A tyrosine on a helix near the N-terminus lay at the heart of the site on the target, an archaeal ArnR1-like winged helix-turn-helix domain-containing protein. All structures and binding effects described here were predicted by computation, and none was measured experimentally.

Target sequence: MIKITKTQRLILYSLGQFYKSLNQPLSEKHLKLRTSKIAFIELLLSSRIMGKQERALYKNLETLEDKKLIEYHNRKIKLTEKGVKIIDKINKEVKQFNNVKEYFKEVKKPKRKLQTTIS

Starting 65-residue minibinder: SFSKKELREMKKEVEDNLKDAQKAFKAWEKSDDDDDKEAQLDLYTAVAKFIHAAVMYQYALKQSQ

Backbone model:
């Protein structure tokens, strides 16, 4: 089992979303990124959602690489098969969570999940 | 190509989604054990929206050169 921190999970998920978004405008199956590691890092730093220190972000990325969840090829970041599996699990959790939220909005959140006998 | 109006709307979406992601991040930092999973999943959702909007805006800017 590959163990990563919550911040590392967020970084990995963000990378997955970054690649997913880059593929959608071109309607292409593979992503031939000219987007460098620096472009992804700059996006994350400007958002301030991963912390403020660039060195901390690089350290987390190094750990993700050491655990074989990402790879670097010619200044580009690539997701490994193991990395994609973790991202897919996160995507399923997010989808299930959002489905539950929309259900509760529609029915104004039932107070109990018990079988309610309405006579 | 994209019109000036479309680019303005896309930029606003990036800015709004960034604010939402920052708000979600602060809420996650302040969450307790009972709310931590919900706050984390809300954060993932907000970050995804921000990244998508940012990438689409960058693409639109390049197409309008």
């Amino acid at each position: 089992m590959i163990k990563i921190t919550k911040t590392q999970r967020l970084i990995l998920y963000s990378l997955g979303q970054f690649y997913k978004s880059l593929n959608q405008p071109l309607s292409e199956k593979h992503l031939k990124l000219r987007t460098s590691k620096i472009a992804f890092i700059e996006l994350l730093l400007s958002s301030r959602i991963m912390g403020k220190q660039e060195r901390a972000l690089y350290k987390n990325l190094e750990t993700l690489e050491d655990k074989k969840l990402i790879e670097y090829h010619n200044r580009k970041i690539k997701l490994t098969e193991k990395g994609v599996k973790i991202i897919d699990k996160i995507n399923k959790e997010v989808k299930q969570f959002n489905n539950v939220k929309e259900y509760f909005k529609e029915v104004k959140k039932p107070k109990r999940k018990l079988q309610t006998t309405i006579s | 190509s994209f019109s000036k109006k479309e680019l303005r709307e896309m930029k606003k979406e990036v800015e709004d989604n960034l604010k939402d992601a920052q708000k979600a991040f602060k809420a996650w930092e302040k969450s307790d054990d009972d709310d931590d999973k919900e706050a984390q999943l809300d954060l993932y959702t907000a970050v995804a929206k921000f990244i998508h909007a940012a990438v689409m805006y960058q693409y639109a800017l390049k197409q309008s050169q």

The binder's second helix ran past this tyrosine, target Y13, while its first helix lay beside target S47 and I49. Each mutant was built from and compared with the baseline, the best design up to that point. Residues belong to the binder unless identified as the target's.

## Mutant 1: Q22V and I51T

Q22V and I51T, placed in the starting design, seemed highly unfavorable to predicted binding. Q22 on helix 1 had hydrogen-bonded to the backbone of target S47, and I51 on helix 2 had nestled among target S14, Q17, F18 and L43. The mutant could not be placed reliably, so either the missing amide or the smaller, more polar threonine may have been responsible.

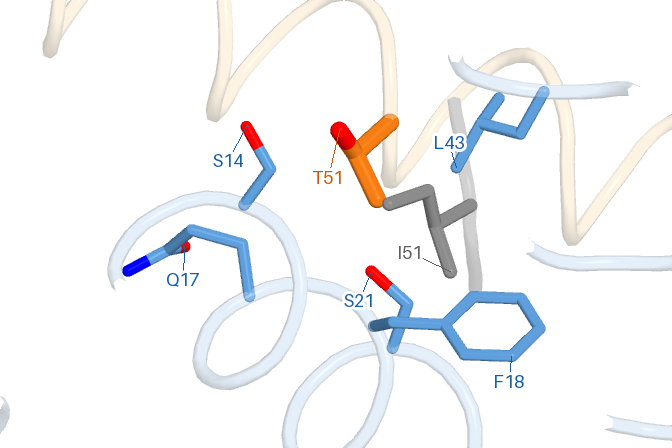
I51T near target S14, Q17, F18 and L43, with the old side chain gray, the new one orange and target residues blue. Dashes in these pictures mark polar contacts in a single prediction; the description keeps to bonds found in a majority of the models.

## Mutant 2: Y44K and I51Y

Y44K with I51Y appeared to impair modelled binding severely. Y44, on helix 2, had hydrogen-bonded to target R9 and rested against target L10, Y13, I90 and V94. No dependable complex emerged. Lysine plausibly suited this hydrophobic, arginine-flanked pocket poorly, and tyrosine may have crowded position 51.

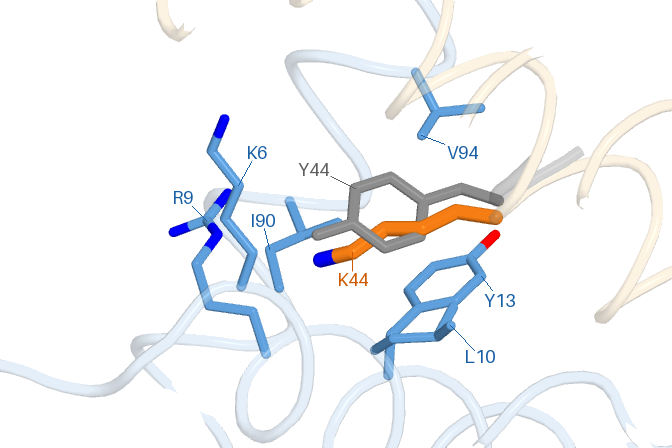
Y44K, overlaid on the earlier design's pose, near target R9, L10 and Y13.

## Mutant 3: A48Q and A54K

When A48Q and A54K were introduced, the predicted verdict for binding was essentially no change. On helix 2, Q48 kept alanine's contacts with target Y13 and Q17, and the longer K54 reached target L43. Polar links to target K6 and S21 disappeared elsewhere, perhaps offsetting that gain. Neither edit was retained.

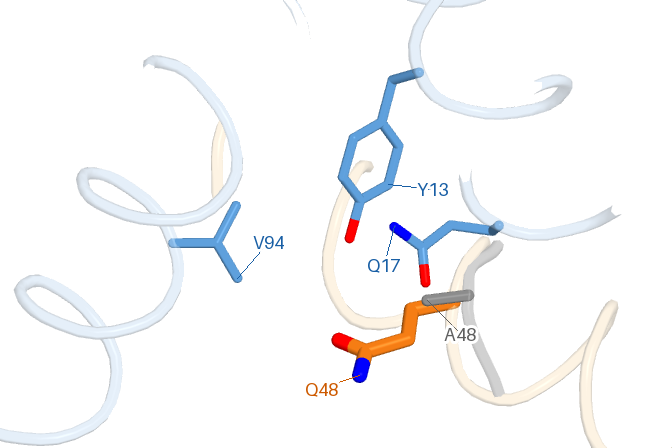
A48Q beside target Y13, Q17 and V94.

## Mutant 4: A21L and Q40N

Predicted binding by the A21L/Q40N mutant resembled that of the baseline, which stayed in place. The larger L21 on helix 1 leaned more fully on target I49, while shortening Q40 on helix 2 removed a glancing contact with target K6. The extra hydrophobic contact brought no net benefit in this pairing.

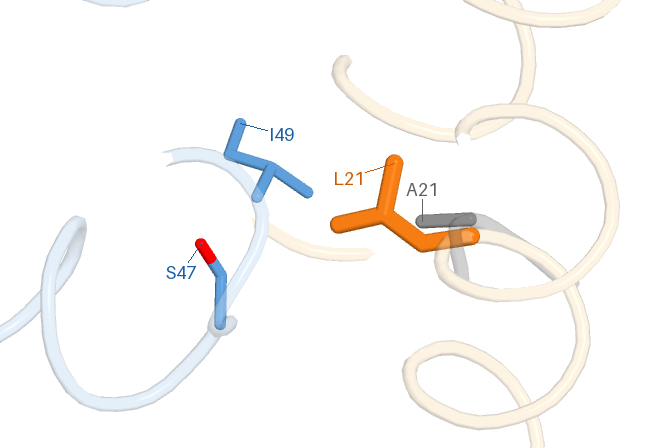
A21L beside target S47 and I49.

## Mutant 5: Y44M and F50I

Following Y44M and F50I, the target was predicted to be bound far worse than by the baseline. Methionine preserved the hydrophobic contacts at position 44 but lost the hydrogen bond to target R9. Farther along helix 2, I50 still met target S47 but no longer reached target L43. Losing either aromatic side chain could have mattered.

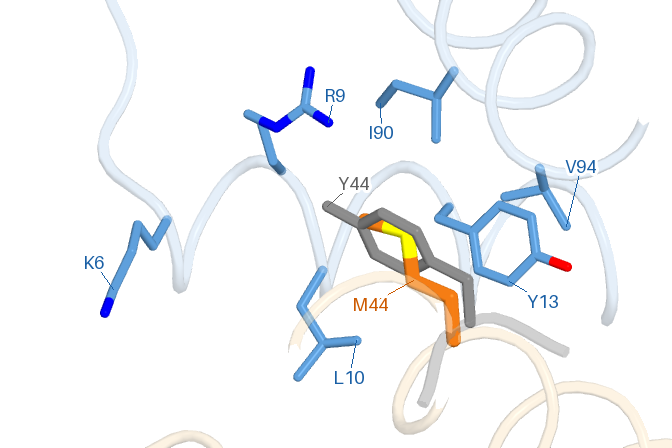
Y44M among target R9, L10, Y13, I90 and V94.

## Mutant 6: L41M and Y44T

L41M and Y44T together seemed unfavorable to computed binding. M41, on helix 2, covered target E93, V94 and F97 just as leucine had. The short T44 kept target Y13 and V94 but lost target R9, L10 and I90, making an underfilled pocket the likelier cause.

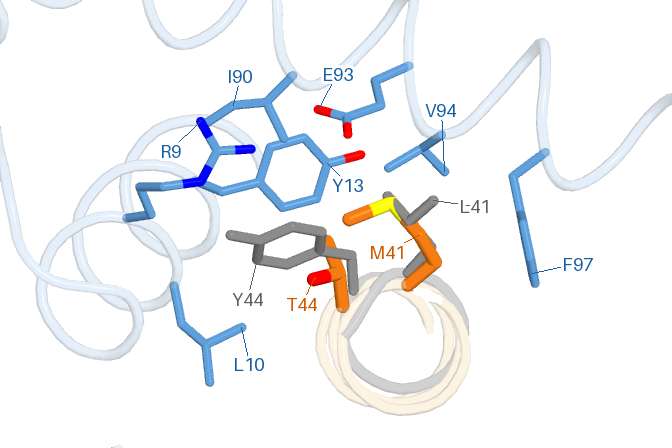
Y44T and L41M near target R9, Y13, V94 and F97.

## Mutant 7: K37R and L41M

K37R with L41M appeared to improve predicted binding, and this mutant became the baseline. Early in helix 2, R37 grazed target E93, where lysine had made no lasting contact. M41 again kept leucine's partners. Flexible methionine may have fitted them better, or arginine may have favored the nearby acid, but the contacts did not clearly explain the gain.

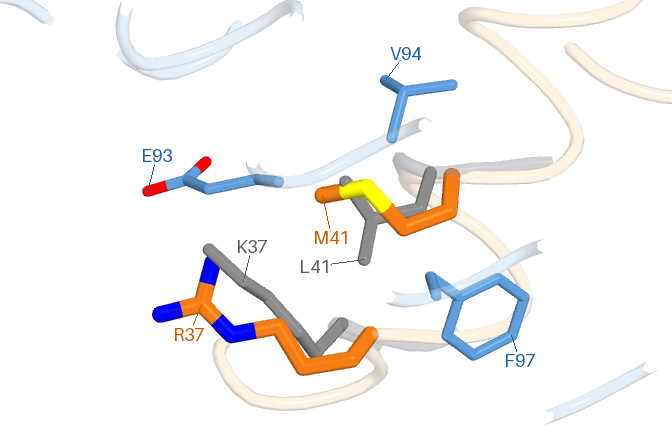
L41M and K37R near target E93, V94 and F97.

## Mutant 8: R37K and I51H

With R37K and I51H introduced, the predicted verdict for binding was severe impairment. The binder found no trustworthy placement. Because K37 had been compatible with the starting complex, suspicion fell on histidine, a polar ring replacing the isoleucine against target F18 and L43.

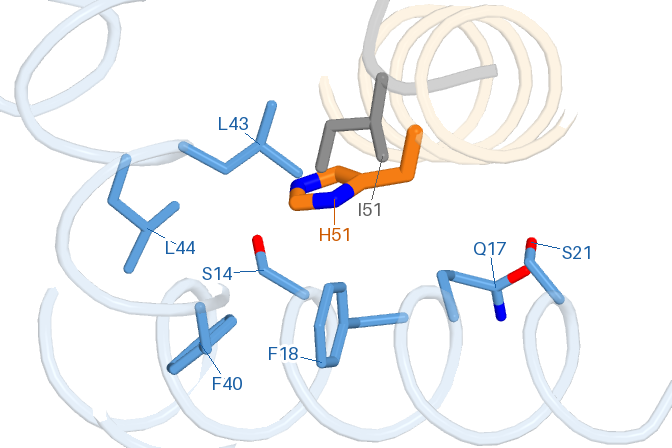
I51H near target S14, Q17, F18 and L43.

## Mutant 9: R37A and Y44F

Modelled binding by the R37A/Y44F mutant trailed that of the baseline. Phenylalanine occupied tyrosine's pocket but lacked the hydroxyl for bonding to target R9, which bonded to binder Q40 instead. This suggested a role for the hydroxyl, although A37 also gave up the faint contact with target E93.

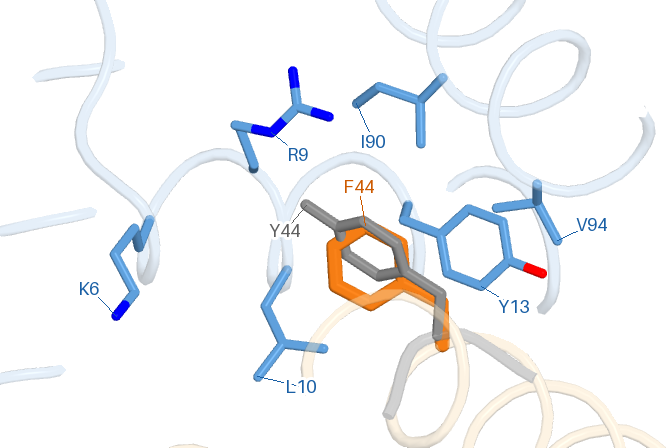
Y44F among target R9, L10, Y13, I90 and V94.

## Mutant 10: D34N and Y44S

After D34N and Y44S, the target was expected to be bound much more weakly. Neutralizing loop residue D34 removed its salt bridge to target K6, though binder D36 took over that pairing. S44 retained only target Y13, so the vacated pocket was probably the greater cost.

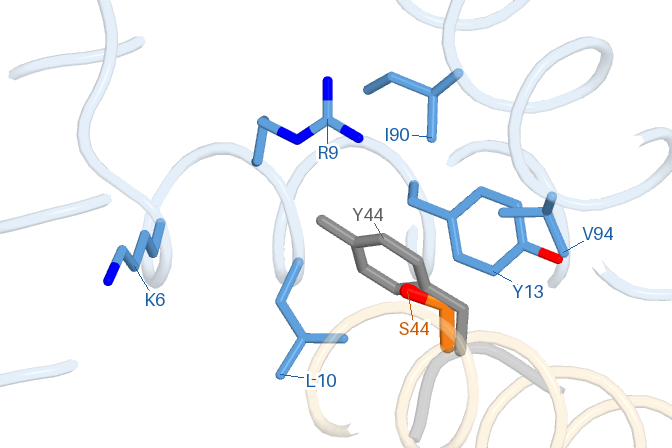
Y44S near target K6, R9, L10 and Y13.

## Mutant 11: L18Y and I51L

L18Y and I51L, placed in the baseline, seemed strongly unfavorable to predicted binding. On helix 1, Y18 stayed against target S47 and added a hydrogen bond to its backbone. L51 kept target S14 and L43 but lost target Q17 and F18, suggesting that isoleucine's branching mattered as well as its hydrophobicity.

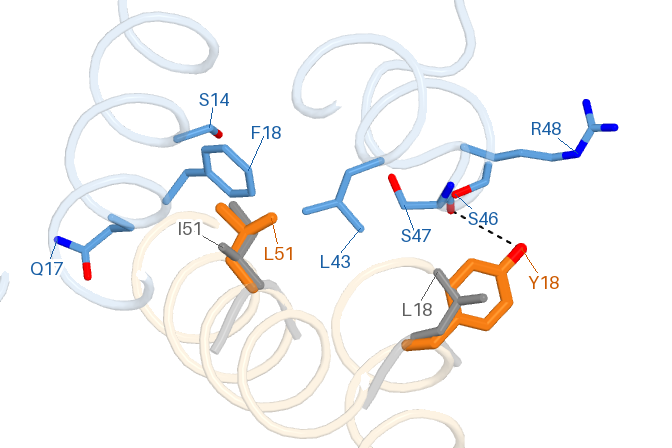
I51L and L18Y near target Q17, F18, L43 and S47.

## Mutant 12: A54F and Y59F

A54F with Y59F appeared to have little effect on computed binding, and neither edit was kept. Late in helix 2, F54 settled against target L43, which alanine had only brushed, while binder I51 lost touch with it. F59 gave up tyrosine's contact with target P25. Gains and losses may have cancelled.

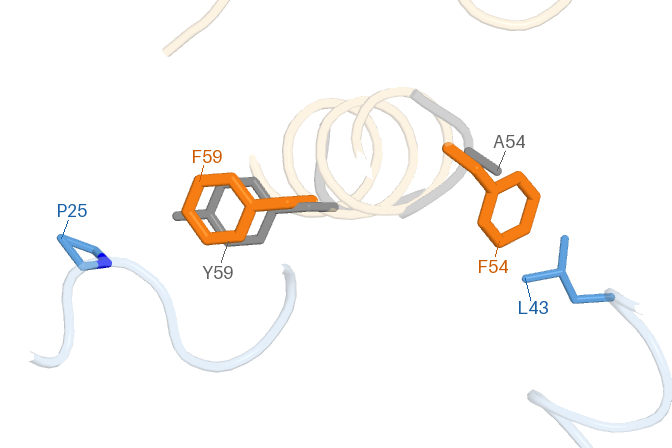
Y59F and A54F near target P25 and L43.

## Mutant 13: E29S and Y44W

Once E29S and Y44W were introduced, the modelled verdict for binding was marked impairment. S29 on helix 1 shed only a marginal contact with target K52. Tryptophan retained tyrosine's neighbors without the hydrogen bond to target R9, so a bulkier ring was apparently no substitute for the phenol.

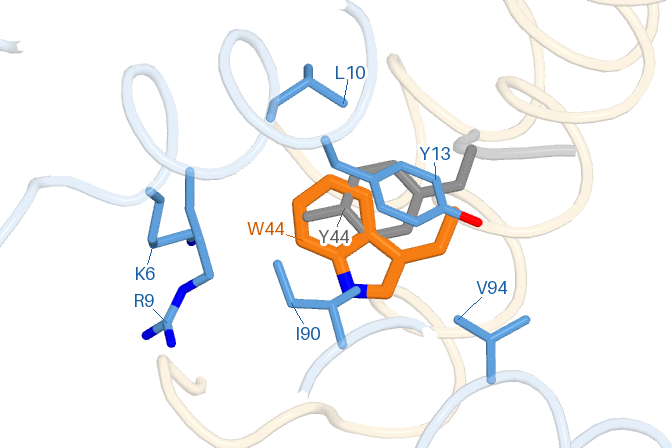
Y44W among target R9, L10, Y13, I90 and V94.

## Mutant 14: L18R and F25Y

Predicted binding by the L18R/F25Y mutant surpassed that of the baseline, and both helix 1 edits were carried forward. Unlike leucine, R18 could donate a side-chain hydrogen bond, and it replaced Q22 at the backbone of target S47. Y25 kept phenylalanine's contacts with target I49 and M50 and extended to target L10. Either edit could have supplied the gain.

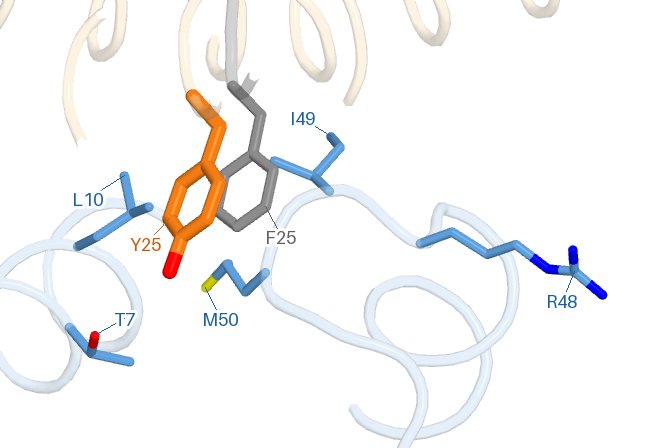
F25Y beside target L10, I49 and M50.

## Mutant 15: Q22R and R37Y

Following Q22R and R37Y, the target was predicted to be bound better, and the mutant became the baseline. Q22 had by then been hydrogen-bonding to the backbone of target R48. The longer R22 bonded to the backbone of target I49 and lay against that residue, joined by binder R18. Y37 made no persistent contact, so closer engagement of the target loop was the likelier, though unisolated, explanation.

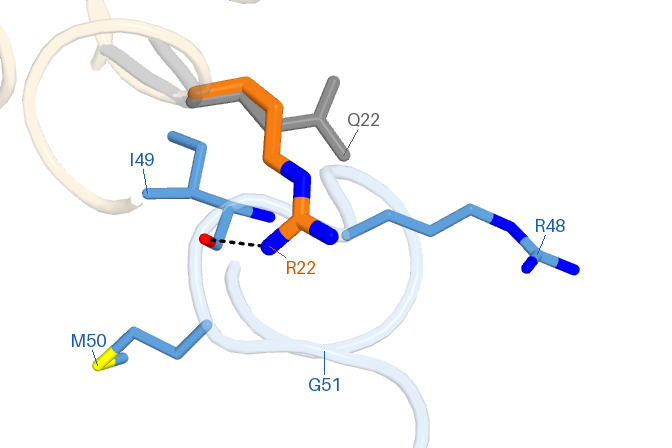
Q22R beside target R48, I49, M50 and G51.

## Mutant 16: A21F and Y44I

A21F and Y44I together seemed highly unfavorable to modelled binding. No reliable arrangement of the complex was obtained. Isoleucine lacked the ring and hydroxyl used at position 44, and phenylalanine may have been too large where A21 already touched target I49.

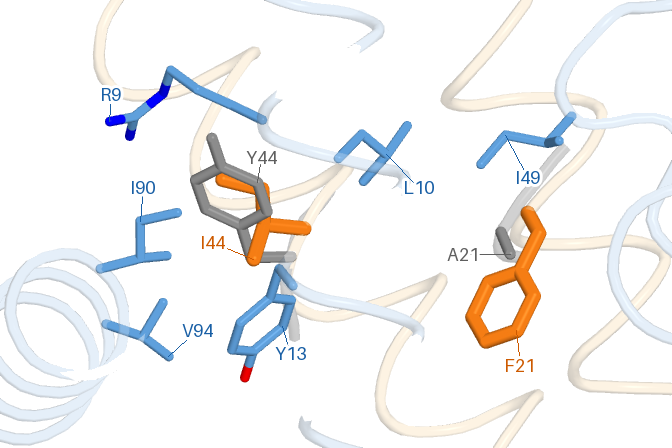
Y44I and A21F near target R9, Y13 and I49.

## Mutant 17: D42E and S64N

D42E with S64N appeared to leave predicted binding about the same, and the baseline stood. On helix 2, E42 preserved the salt bridge to target K101 and added contact with target F97, while position 64 remained outside the interface. Either acid seemed adequate.

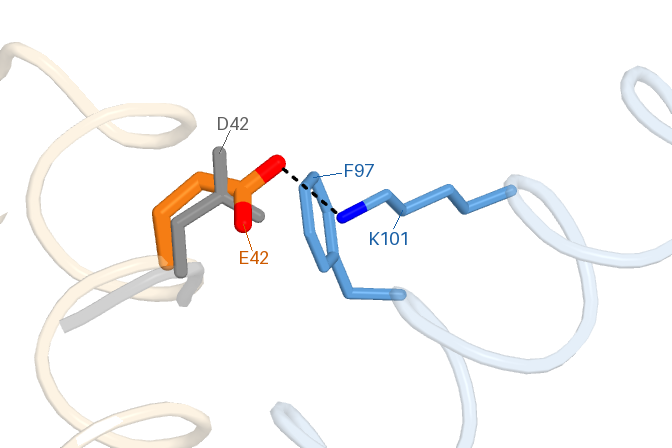
D42E beside target F97 and K101.

## Mutant 18: F50L and V55M

With F50L and V55M introduced, the computed verdict for binding was severe impairment. The smaller L50 lost target L43 and I49, whereas M55 on helix 2 kept valine's contacts with target F18, S21 and L22. Binder R18 and R22 also let go of target I49, suggesting that the ring at position 50 had helped seat this region.

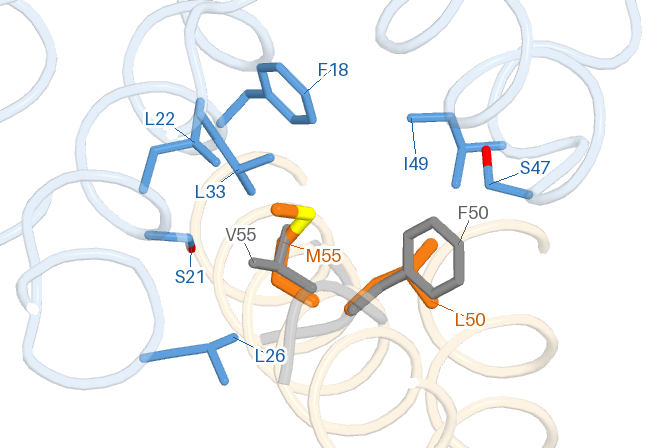
V55M and F50L near target F18, L22, S47 and I49.

## Mutant 19: F50Y and I51K

Predicted binding by the F50Y/I51K mutant fell far behind that of the baseline. Y50 held target S47 and I49 but lost target L43, and K51 retained only target Q17. A hydroxyl and a charge probably suited the hydrophobic surface around target F18 and L43 poorly.

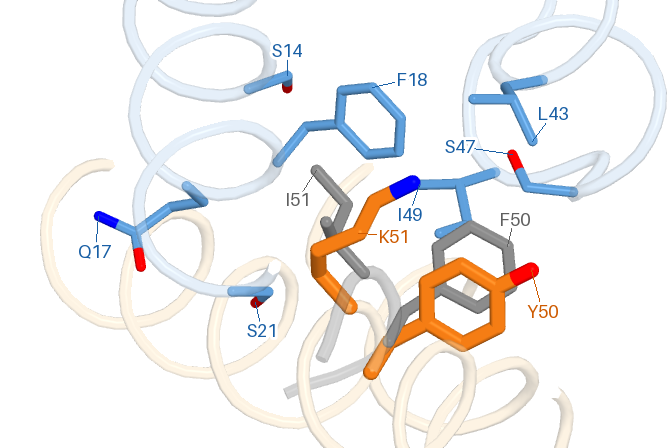
I51K and F50Y near target Q17, F18, L43 and S47.

## The final design

The best design was mutant 15, which carried L18R, Q22R, F25Y, K37Y and L41M relative to the start and was predicted to bind far better, with a confidently modelled interface.

Final sequence: SFSKKELREMKKEVEDNRKDARKAYKAWEKSDDDDDYEAQMDLYTAVAKFIHAAVMYQYALKQSQ

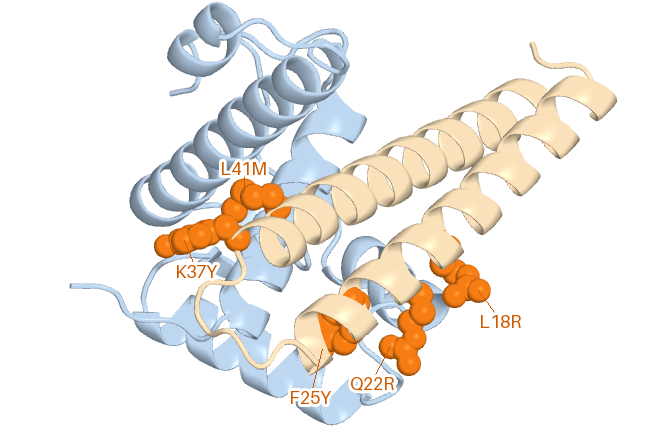
The final complex, with the target pale blue, the binder pale orange and side chains that differ from the start as orange spheres.

## What the target favored

The predictions favored a helix 2 core of tyrosine at 44, filling the pocket beside target Y13 and bonding to target R9, phenylalanine at 50 across target L43 and I49, and isoleucine at 51 against target F18. Around it, the best design placed methionine at 41 against target V94 and F97, an acid at 42 facing target K101, threonine at 45 bonding to target N98, and valine at 55 beside target L22.

On helix 1, the predictions favored long hydrogen-bond donors, arginines at 18 and 22, reaching the target backbone at S47 and I49, with tyrosine at 25 covering target L10, I49 and M50. Because edits came in pairs, these individual preferences remained inferences.

Added bulk at 21, 48 or 54 brought no evident benefit. The changes to avoid were at 44, 50 and 51, where every replacement tried, however conservative, accompanied weaker predicted binding.